# Antibody replacements against a putative Se/S carrier protein-like domain

The target is a putative Se/S carrier protein-like domain-containing protein from Bacillota.

Target sequence: MRAKRPYIVLSFRTTVEAMAWEKHCEAERIPGRLIPLPRELSAGCGLAWRMPPEDWQLWQSRIDPAAYDAAAVVEQ

Starting antibody Fv, numbered sequentially along each chain: VH: QVQLVQSGAEVKKPGSSVKVSCKASGGTSTSYYISWVRQAPGQGLEYLGWINPKKDRTKYNEKFKGRVTITADKSTSTAYMELSSLRSEDTAVYYCARKDYDPYDDDDLPEYWGQGTMVTVSS VL: DVVMTQSPLSLPVTLGQPASISCRSSQSLLPEYIFALIYWFQQRPGQSPRRLIYKGSNRDSGVPDRFSGSGSGTDFTLKISRVEAEDVGVYYCMQNFLNLRTFGQGTKLEIK

Computed backbone of the complex, before any changes:
Amino acid sequence: MRAKRPYIVLSFRTTVEAMAWEKHCEAERIPGRLIPLPRELSAGCGLAWRMPPEDWQLWQSRIDPAAYDAAAVVEQ
Amino acid sequence: QVQLVQSGAEVKKPGSSVKVSCKASGGTSTSYYISWVRQAPGQGLEYLGWINPKKDRTKYNEKFKGRVTITADKSTSTAYMELSSLRSEDTAVYYCARKDYDPYDDDDLPEYWGQGTMVTVSS
Amino acid sequence: DVVMTQSPLSLPVTLGQPASISCRSSQSLLPEYIFALIYWFQQRPGQSPRRLIYKGSNRDSGVPDRFSGSGSGTDFTLKISRVEAEDVGVYYCMQNFLNLRTFGQGTKLEIK
Repeated sequence: MRAKRPYIVLSFRTTVEAMAWEKHCEAERIPGRLIPLPRELSAGCGLAWRMPPEDWQLWQSRIDPAAYDAAAVVEQ
Repeated sequence: QVQLVQSGAEVKKPGSSVKVSCKASGGTSTSYYISWVRQAPGQGLEYLGWINPKKDRTKYNEKFKGRVTITADKSTSTAYMELSSLRSEDTAVYYCARKDYDPYDDDDLPEYWGQGTMVTVSS
Repeated sequence: DVVMTQSPLSLPVTLGQPASISCRSSQSLLPEYIFALIYWFQQRPGQSPRRLIYKGSNRDSGVPDRFSGSGSGTDFTLKISRVEAEDVGVYYCMQNFLNLRTFGQGTKLEIK
């Protein structure tokens, strides 16, 4: 059994925003991936972006806060 | 270089609302943030929220629970902060601050600050 | 919510002597991550705040090298190696965790 670890999870208002975010990250090589929205969170769409905390630390100042709805720490 | 000019001081009664404006001149970015921060007399700085007018996205400090509304008018390069249901503890200097989005910048804090707007709430 | 606690709140210093201001974050999740989210601001009398230190230890443009930021875990420090008359003002730490910005209470630096 794998111990859960904290991740940074970005949520979105719409699926269009989530998909645009993924495309942007692929182009800019921003780490992470789309996941189903964790049950702990409530958002306008069922997709979220997950990043390890160490990647968030390195990339946060280059991630446009206006591109996503909310950020949270989620154990996974 | 961006300059931010805020509207003048206001005196308000408890229970009323105040709307502070922040007009930008200069700047070349089409994507930017306007943040609002306040400072009660003799107290520290307190974050209220921000707006990105291009993305039409806002975010608020939960402490204010629907009392704060941040808006922008792109045609006049002016952002607004409205605080409703004023209380005496809302007496403070209110600052706007601007950060131009730059994907290569190692920080996300505002570069430019307005001069501040004193809001006094008294009976 | 995250709370940033500064000490001391009032710091009288003799001109030319060092000064040290402490700041502690109540955020304990991901302590190895927090230092890069710490910022220091200076507010001179009658002026708007000015950023001094960003991302833990990086001096902003035009900030003298007598200012330095350090820290580990949830404890952070701003040091001024030799205080000058222009350093009078209030100093704030701030944490930008998940874009939730929280300031400390401020430390008023005065010349004795």

Every structure here, and every gain, loss or neutral effect, is computed rather than measured.

## VH lysine 59 to tyrosine

The first candidate trades Lys59 in CDR-H2 for an uncharged aromatic. The starting design, our baseline, cannot be placed reliably on the target, so the lysine's partners are unknown.

Relative to the baseline, tyrosine makes the predicted interaction weaker. Its placement is also uncertain, leaving no structural explanation, and lysine stays.

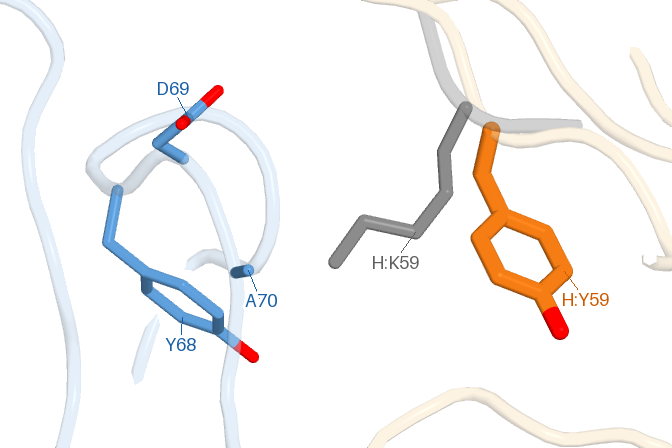
VH lysine 59 to tyrosine near target Tyr68, Asp69 and Ala70, with the old side chain gray, the new one orange and the target's residues blue. The close-ups each come from a single predicted structure, whose polar contacts are dashed; the description keeps to bonds found in a majority of the models.

## VH tryptophan 50 to tyrosine and arginine 57 to lysine

These conservative CDR-H2 replacements shrink the ring at Trp50 and retain the charge of Arg57. Neither original residue has dependable contacts.

The thing to know about this pair is that it weakens the predicted interaction. The binding geometry remains unresolved, and both are dropped.

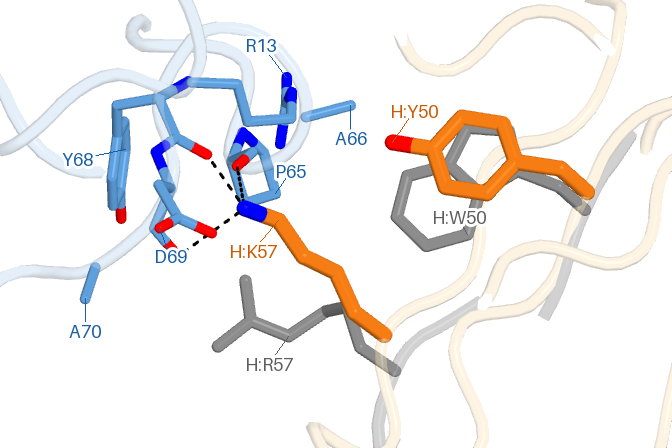
VH tryptophan 50 to tyrosine and arginine 57 to lysine near target Arg13, Pro65 and Ala66, with the old binder laid onto the new pose.

## VH tyrosine 101 to phenylalanine

This replacement removes only the hydroxyl from Tyr101 in CDR-H3, whose contacts are unknown.

The modelled interface afterward is plausibly far more stable, and this becomes the baseline. The antibody now has a defined placement, with VH Phe101 against the target's Arg62, Ile63 and Asp64. Burying a hydroxyl means stripping away its water, so a plain ring may suit this stretch better.

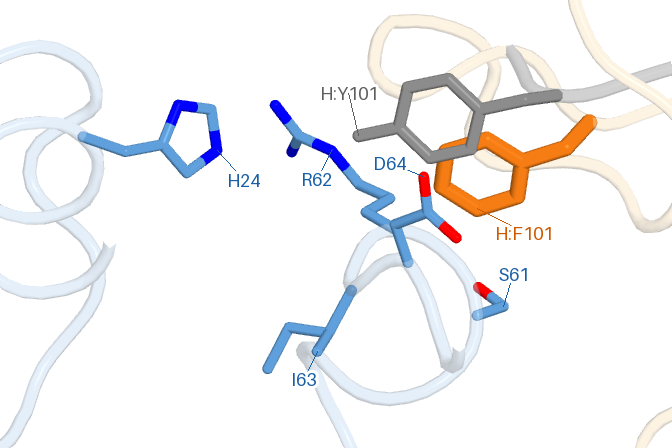
VH tyrosine 101 to phenylalanine beside target Arg62, Ile63 and Asp64.

## VH serine 31 to asparagine

Ser31 in CDR-H1, which has no consistent target contact, gives way to a longer polar side chain.

Relative to the baseline, asparagine makes the predicted interaction weaker. It hydrogen-bonds to target Asp64, and VL Phe97 reaches target Val73, but VH Trp50 and VL Leu98 lose their packing against target Ala66 and Val73, respectively. The new bond may not repay that rearrangement. Serine stays.

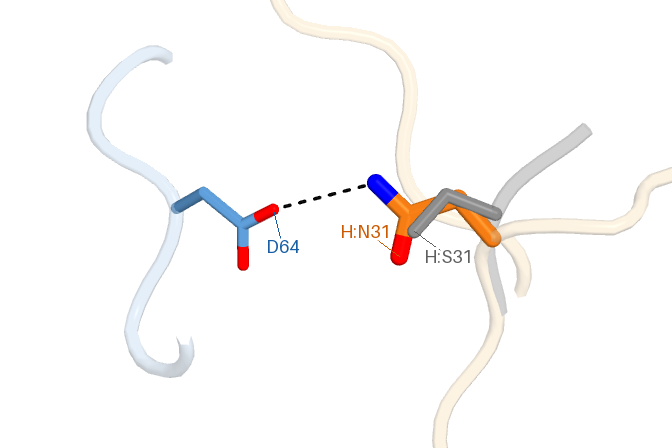
VH serine 31 to asparagine beside target Asp64.

## VL leucine 29 to arginine, alanine 36 to serine and leucine 37 to tyrosine

These replacements all fall in CDR-L1, where Leu29 rests on target Val73, Ala36 grazes target Gln57 and Leu37 lies against target Gln60.

The thing to know about this trio is that it strengthens the predicted interaction, making it the baseline. Arg29 keeps the Val73 packing and hydrogen-bonds to that residue's backbone. Ser36 hydrogen-bonds to Gln57, while Tyr37 spans target Trp56 and Gln60. Added polar bonds and a broader ring probably improve the fit, though their shares cannot be separated.

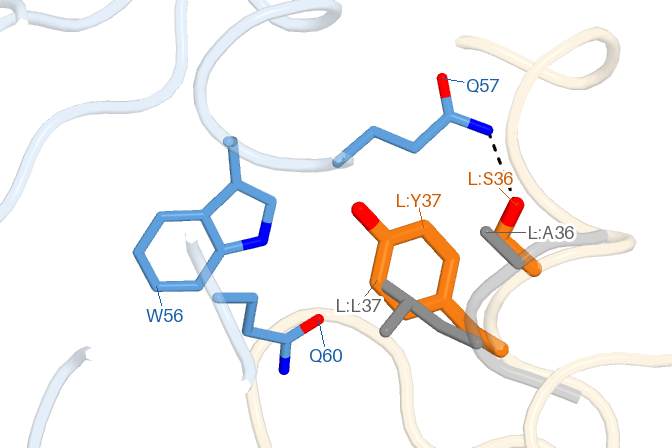
VL leucine 37 to tyrosine and alanine 36 to serine beside target Trp56, Gln57 and Gln60.

## VH aspartate 102 to threonine and VL leucine 30 to glycine

VH Asp102, which only brushes target Ser61, loses its charge. VL Leu30, nestled against target Pro6, Pro53 and Val73, loses its side chain.

The modelled interface after these replacements is plausibly far less stable. Thr102 remains marginal, and Gly30 makes no lasting contact. Uncovering the hydrophobic patch is the likelier cause, although neither change is tested alone. Both are dropped.

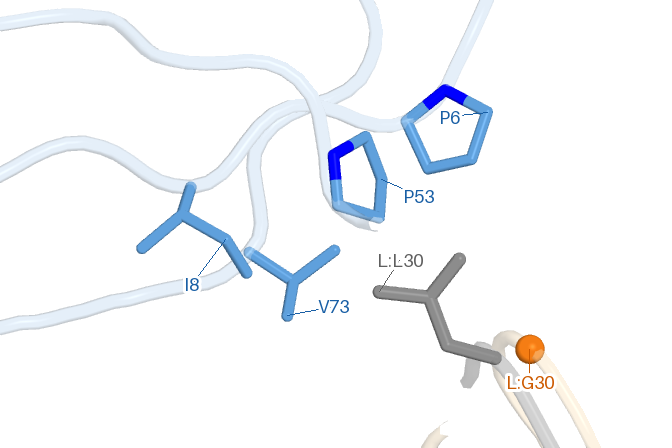
VL leucine 30 to glycine near target Pro6, Ile8, Pro53 and Val73.

## VL tyrosine 33 to asparagine and leucine 98 to isoleucine

In CDR-L1, Tyr33 covers target Pro53, Glu54 and Gln57 and hydrogen-bonds to the glutamate. In CDR-L3, Leu98 meets target Ile8, Trp56, Ala71 and Ala72.

Relative to the baseline, asparagine and isoleucine here make the predicted interaction much weaker. Ile98 keeps the same partners, but Asn33 reaches only Gln57, and VL Ser36 and Asn99 lose hydrogen bonds. The missing tyrosine, with its broad ring and long reach, is the main suspect. Neither change is kept.

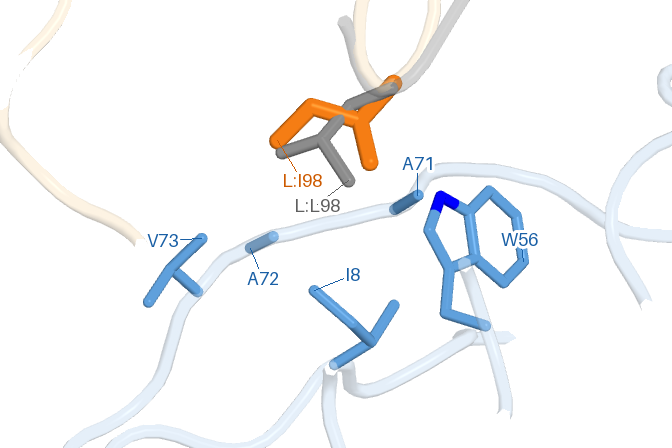
VL leucine 98 to isoleucine among target Ile8, Trp56, Ala71 and Ala72.

## VL phenylalanine 97 to leucine

Phe97 in CDR-L3 leans on target Val73, and leucine offers a smaller hydrophobic group.

The thing to know about this replacement is that it greatly weakens the predicted interaction. Leu97 hydrogen-bonds through its backbone to target Trp56 and Gln60 but leaves Val73. Meanwhile, VH Pro103 loses its bond to target Arg62, and VH Tyr104 leaves target Glu28. In this setting, the local change may unsettle the wider fit. The baseline stands.

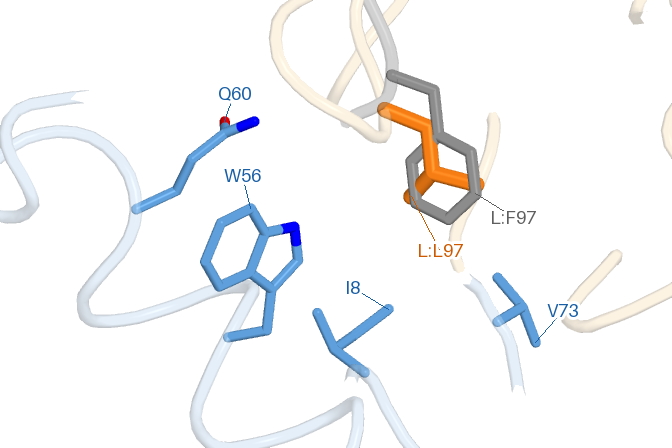
VL phenylalanine 97 to leucine near target Trp56, Gln60 and Val73.

## VH proline 103 to tyrosine and VL tyrosine 37 to leucine

VH Pro103 hydrogen-bonds through its backbone to target Arg62, while VL Tyr37 covers target Trp56 and Gln60.

With tyrosine and leucine in their places, the modelled interface is plausibly less stable. Tyr103 keeps the bond, adds another to target Asp64's backbone, and lies against target His24, Ile30, Arg62 and Ile63. However, Leu37 only skims Gln60, and VH Tyr33 loses target Asp64 and Ala66. Those losses may outweigh the gains, and the pair is dropped.

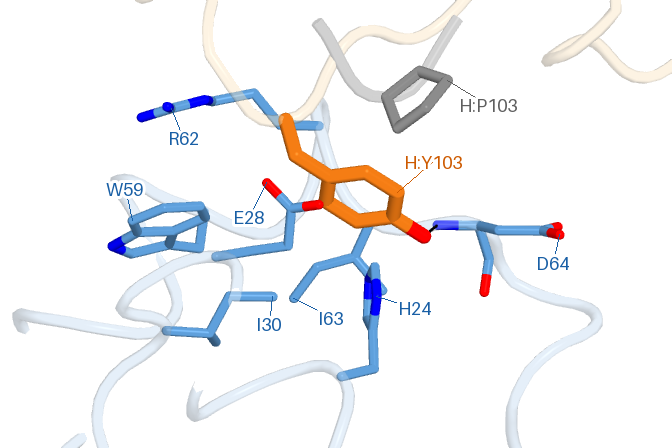
VH proline 103 to tyrosine near target His24, Ile30, Arg62 and Ile63.

## VH serine 31 to tryptophan, arginine 57 to asparagine and proline 103 to glycine

Ser31 grazes target Asp64, and Pro103 has its backbone bond to target Arg62. Arg57 forms a salt bridge with target Glu17 and touches target Ala66 and the like-charged Arg13.

Relative to the baseline, the three replacements make the predicted interaction much weaker. No reliable placement remains, so contacts cannot explain why. Added bulk, lost charge and a looser CDR-H3 could each contribute. None is kept.

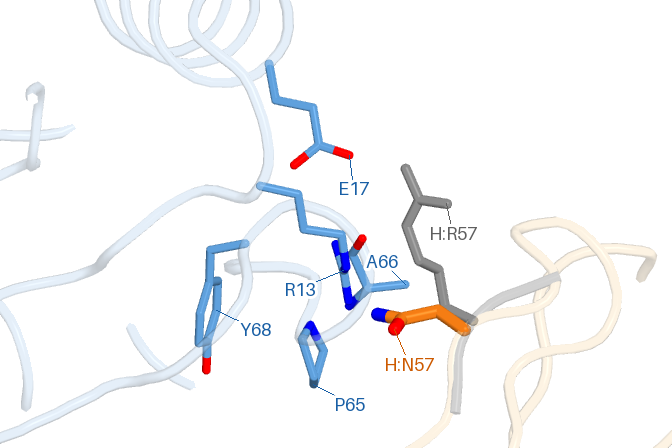
VH arginine 57 to asparagine near target Arg13, Glu17 and Ala66, with the candidate laid onto the earlier design's pose.

## VH aspartate 105 to histidine

Asp105 in CDR-H3 makes only glancing contact with target Ser61 and Arg62. Histidine removes its negative charge.

The thing to know about this replacement is that it leaves the predicted interaction essentially alone. His105 is equally peripheral, which probably explains the tolerance. Aspartate stays.

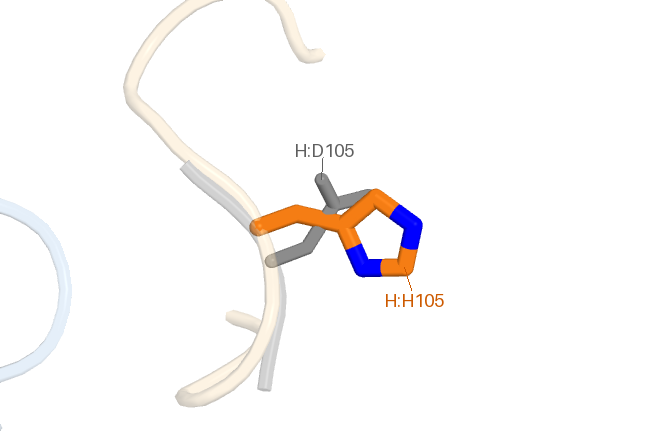
VH aspartate 105 to histidine, with no target residue close enough to draw.

## VH threonine 30 to serine and phenylalanine 101 to tryptophan

Thr30, which has no steady partner, loses a methyl group. Phe101, lying along target Arg62, Ile63 and Asp64, gains a larger ring system.

The modelled interface afterward is plausibly about as stable as before. Ser30 stays unengaged, and Trp101 touches only Asp64. VH Tyr104 loses target Glu28, but gains such as a hydrogen bond from VH Arg57 to target Tyr68's backbone may compensate. The baseline is unchanged.

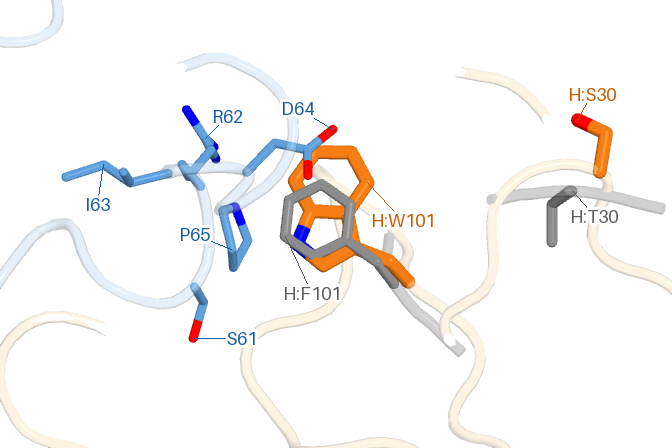
VH threonine 30 to serine and phenylalanine 101 to tryptophan, with target Ser61 through Pro65.

## VH asparagine 52 to leucine, VH aspartate 105 to tyrosine and VL leucine 30 to tryptophan

VH Asn52 touches target Ala66, VH Asp105 skims target Ser61 and Arg62, and VL Leu30 covers target Pro6, Pro53 and Val73.

Relative to the baseline, these replacements make the predicted interaction weaker. Leu52 adds target Pro65, Tyr105 remains peripheral, and Trp30 exchanges Pro53 for target Glu75. VH Tyr33 also loses its hydrogen bonds to the target. Those lost bonds or a poorer fit for the bulky tryptophan could be responsible. All three are dropped.

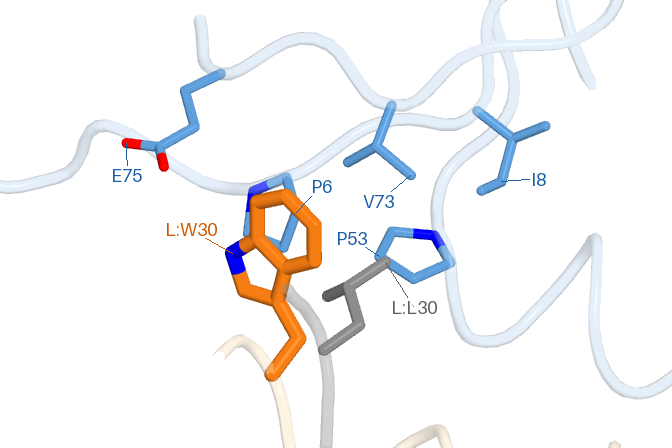
VL leucine 30 to tryptophan near target Pro6, Pro53, Val73 and Glu75.

## VH phenylalanine 101 to tryptophan

Tryptophan now comes alone, replacing the ring that meets target Arg62, Ile63 and Asp64.

The thing to know about this replacement is that predicted binding stays about the same. Trp101 again rests only on Asp64, suggesting that either ring supplies enough surface here. Phenylalanine stays.

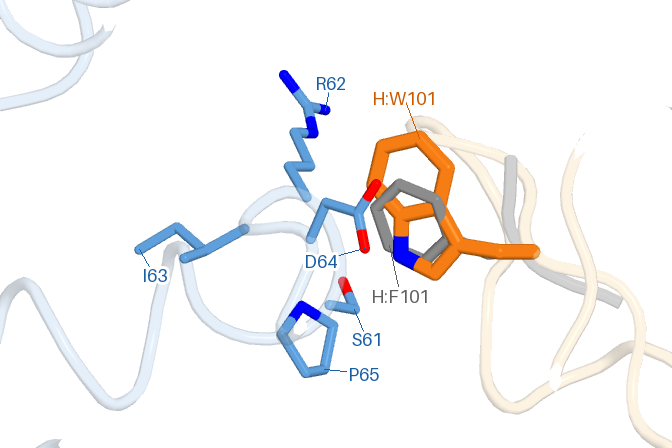
VH phenylalanine 101 to tryptophan beside target Ser61 through Pro65.

## VL tyrosine 37 to phenylalanine and phenylalanine 97 to leucine

Tyr37, against target Trp56 and Gln60, loses its hydroxyl. Phe97, against target Val73, loses its ring.

The modelled interface after this pair is plausibly more stable, and it becomes the baseline. Phe37 contacts target Trp56, Gln57 and Gln60. Leu97's backbone hydrogen-bonds to Trp56 and Gln60, and VL Asn96's to Gln60. Since Leu97 fares much worse alongside Tyr37, removing the hydroxyl may let both loops settle against this helix. Phe37 is not tested without Leu97.

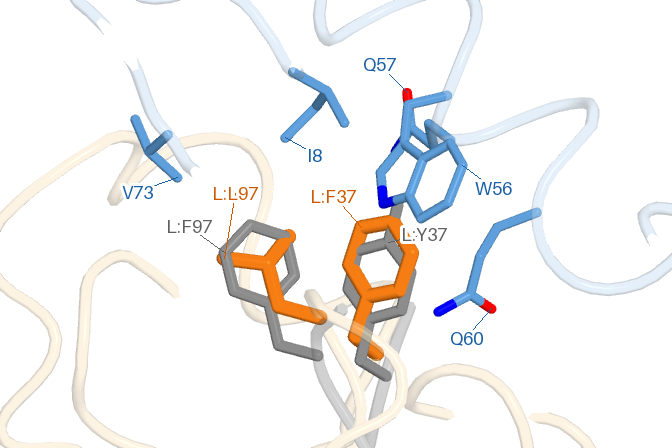
VL tyrosine 37 to phenylalanine and phenylalanine 97 to leucine near target Trp56, Gln57 and Gln60.

## VH phenylalanine 101 to tyrosine, VL arginine 29 to asparagine and VL leucine 98 to phenylalanine

In this baseline, VH Phe101 rests on target Asp64. VL Arg29 bonds to target Val73's backbone and forms a salt bridge with target Glu75, while VL Leu98 covers target Ala71 through Val73.

Relative to the baseline, these replacements make the predicted interaction weaker. Tyr101 hydrogen-bonds to Asp64 and Phe98 adds target Ile8 and Trp56, but Asn29 retains only the Val73 packing. Losing arginine's polar bonds or restoring the hydroxyl may be the cost. None is kept.

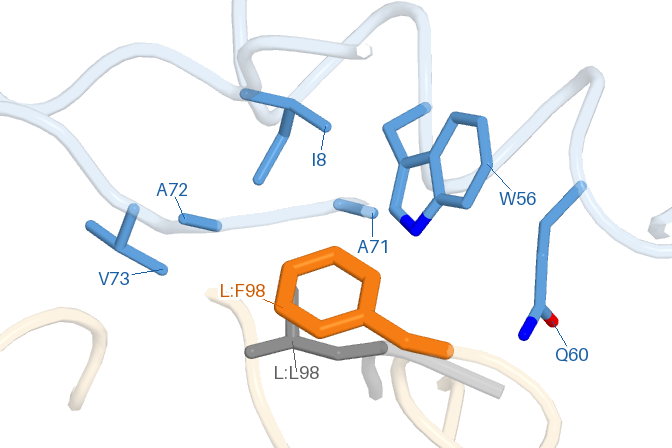
VL leucine 98 to phenylalanine among target Ile8, Trp56 and Ala71 through Val73.

## VH tyrosine 104 to asparagine, VL phenylalanine 37 to isoleucine and VL asparagine 96 to tyrosine

VH Tyr104 lies against target Glu28 and hydrogen-bonds to it. VL Phe37 spans target Trp56, Gln57 and Gln60, and VL Asn96's backbone bonds to that same Gln60.

The thing to know about this trio is that it greatly weakens the predicted interaction. All three new residues merely brush the target, and VL Ser36 and Leu97 lose their hydrogen bonds. A looser hold on the helix around Gln60 probably contributes. The baseline stands.

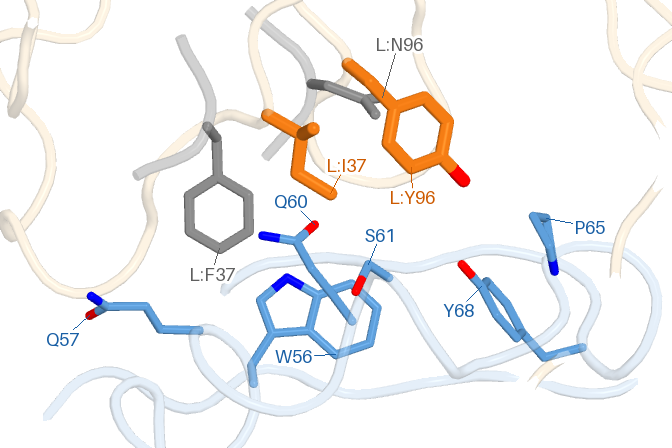
VL phenylalanine 37 to isoleucine and asparagine 96 to tyrosine near target Trp56, Gln57, Gln60 and Pro65.

## The replacements carried forward

The best design overall combines VH tyrosine 101 to phenylalanine with VL leucine 29 to arginine, alanine 36 to serine, leucine 37 to phenylalanine and phenylalanine 97 to leucine. Its predicted interaction is far better than the start's, and its interface is modelled with confidence.

Final sequence: VH: QVQLVQSGAEVKKPGSSVKVSCKASGGTSTSYYISWVRQAPGQGLEYLGWINPKKDRTKYNEKFKGRVTITADKSTSTAYMELSSLRSEDTAVYYCARKDFDPYDDDDLPEYWGQGTMVTVSS VL: DVVMTQSPLSLPVTLGQPASISCRSSQSRLPEYIFSFIYWFQQRPGQSPRRLIYKGSNRDSGVPDRFSGSGSGTDFTLKISRVEAEDVGVYYCMQNLLNLRTFGQGTKLEIK

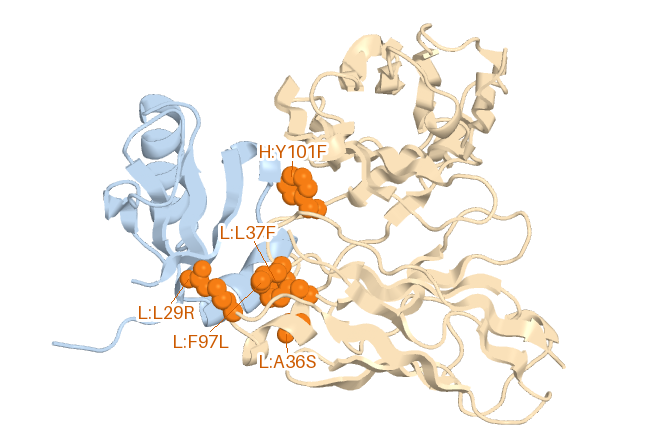
The final complex, with the target pale blue, the binder pale orange and side chains that differ from the start as orange spheres.

## What this target wants from a binder

The clearest predicted preference is at VH 101, beside target Asp64: an aromatic ring without a hydroxyl, either phenylalanine or tryptophan. Against the target helix bearing Trp56, Gln57 and Gln60, the predictions favor aromatics at VL 33 and 37 and a small hydrogen-bonding residue at VL 36. VL Leu97 is favored only alongside VL Phe37.

Around target Val73, they favor medium hydrophobic side chains at VL 30 and 98, with VL Arg29 reaching target Glu75. The final model also pairs VH Lys55, Tyr104 and Asp106 with target Asp64, Glu28 and Arg62, respectively, and sets VH Trp50 against target Pro65 and Ala66. These preferences rest on grouped replacements or contacts alone, so they are less certain.

The predictions argue against stripping the side chain from VL 30, giving up the rings at VL 33 and 37, or putting asparagine at VH 31. They also favor judging the whole interface, since a new hydrogen bond in one loop often comes with lost contacts in another.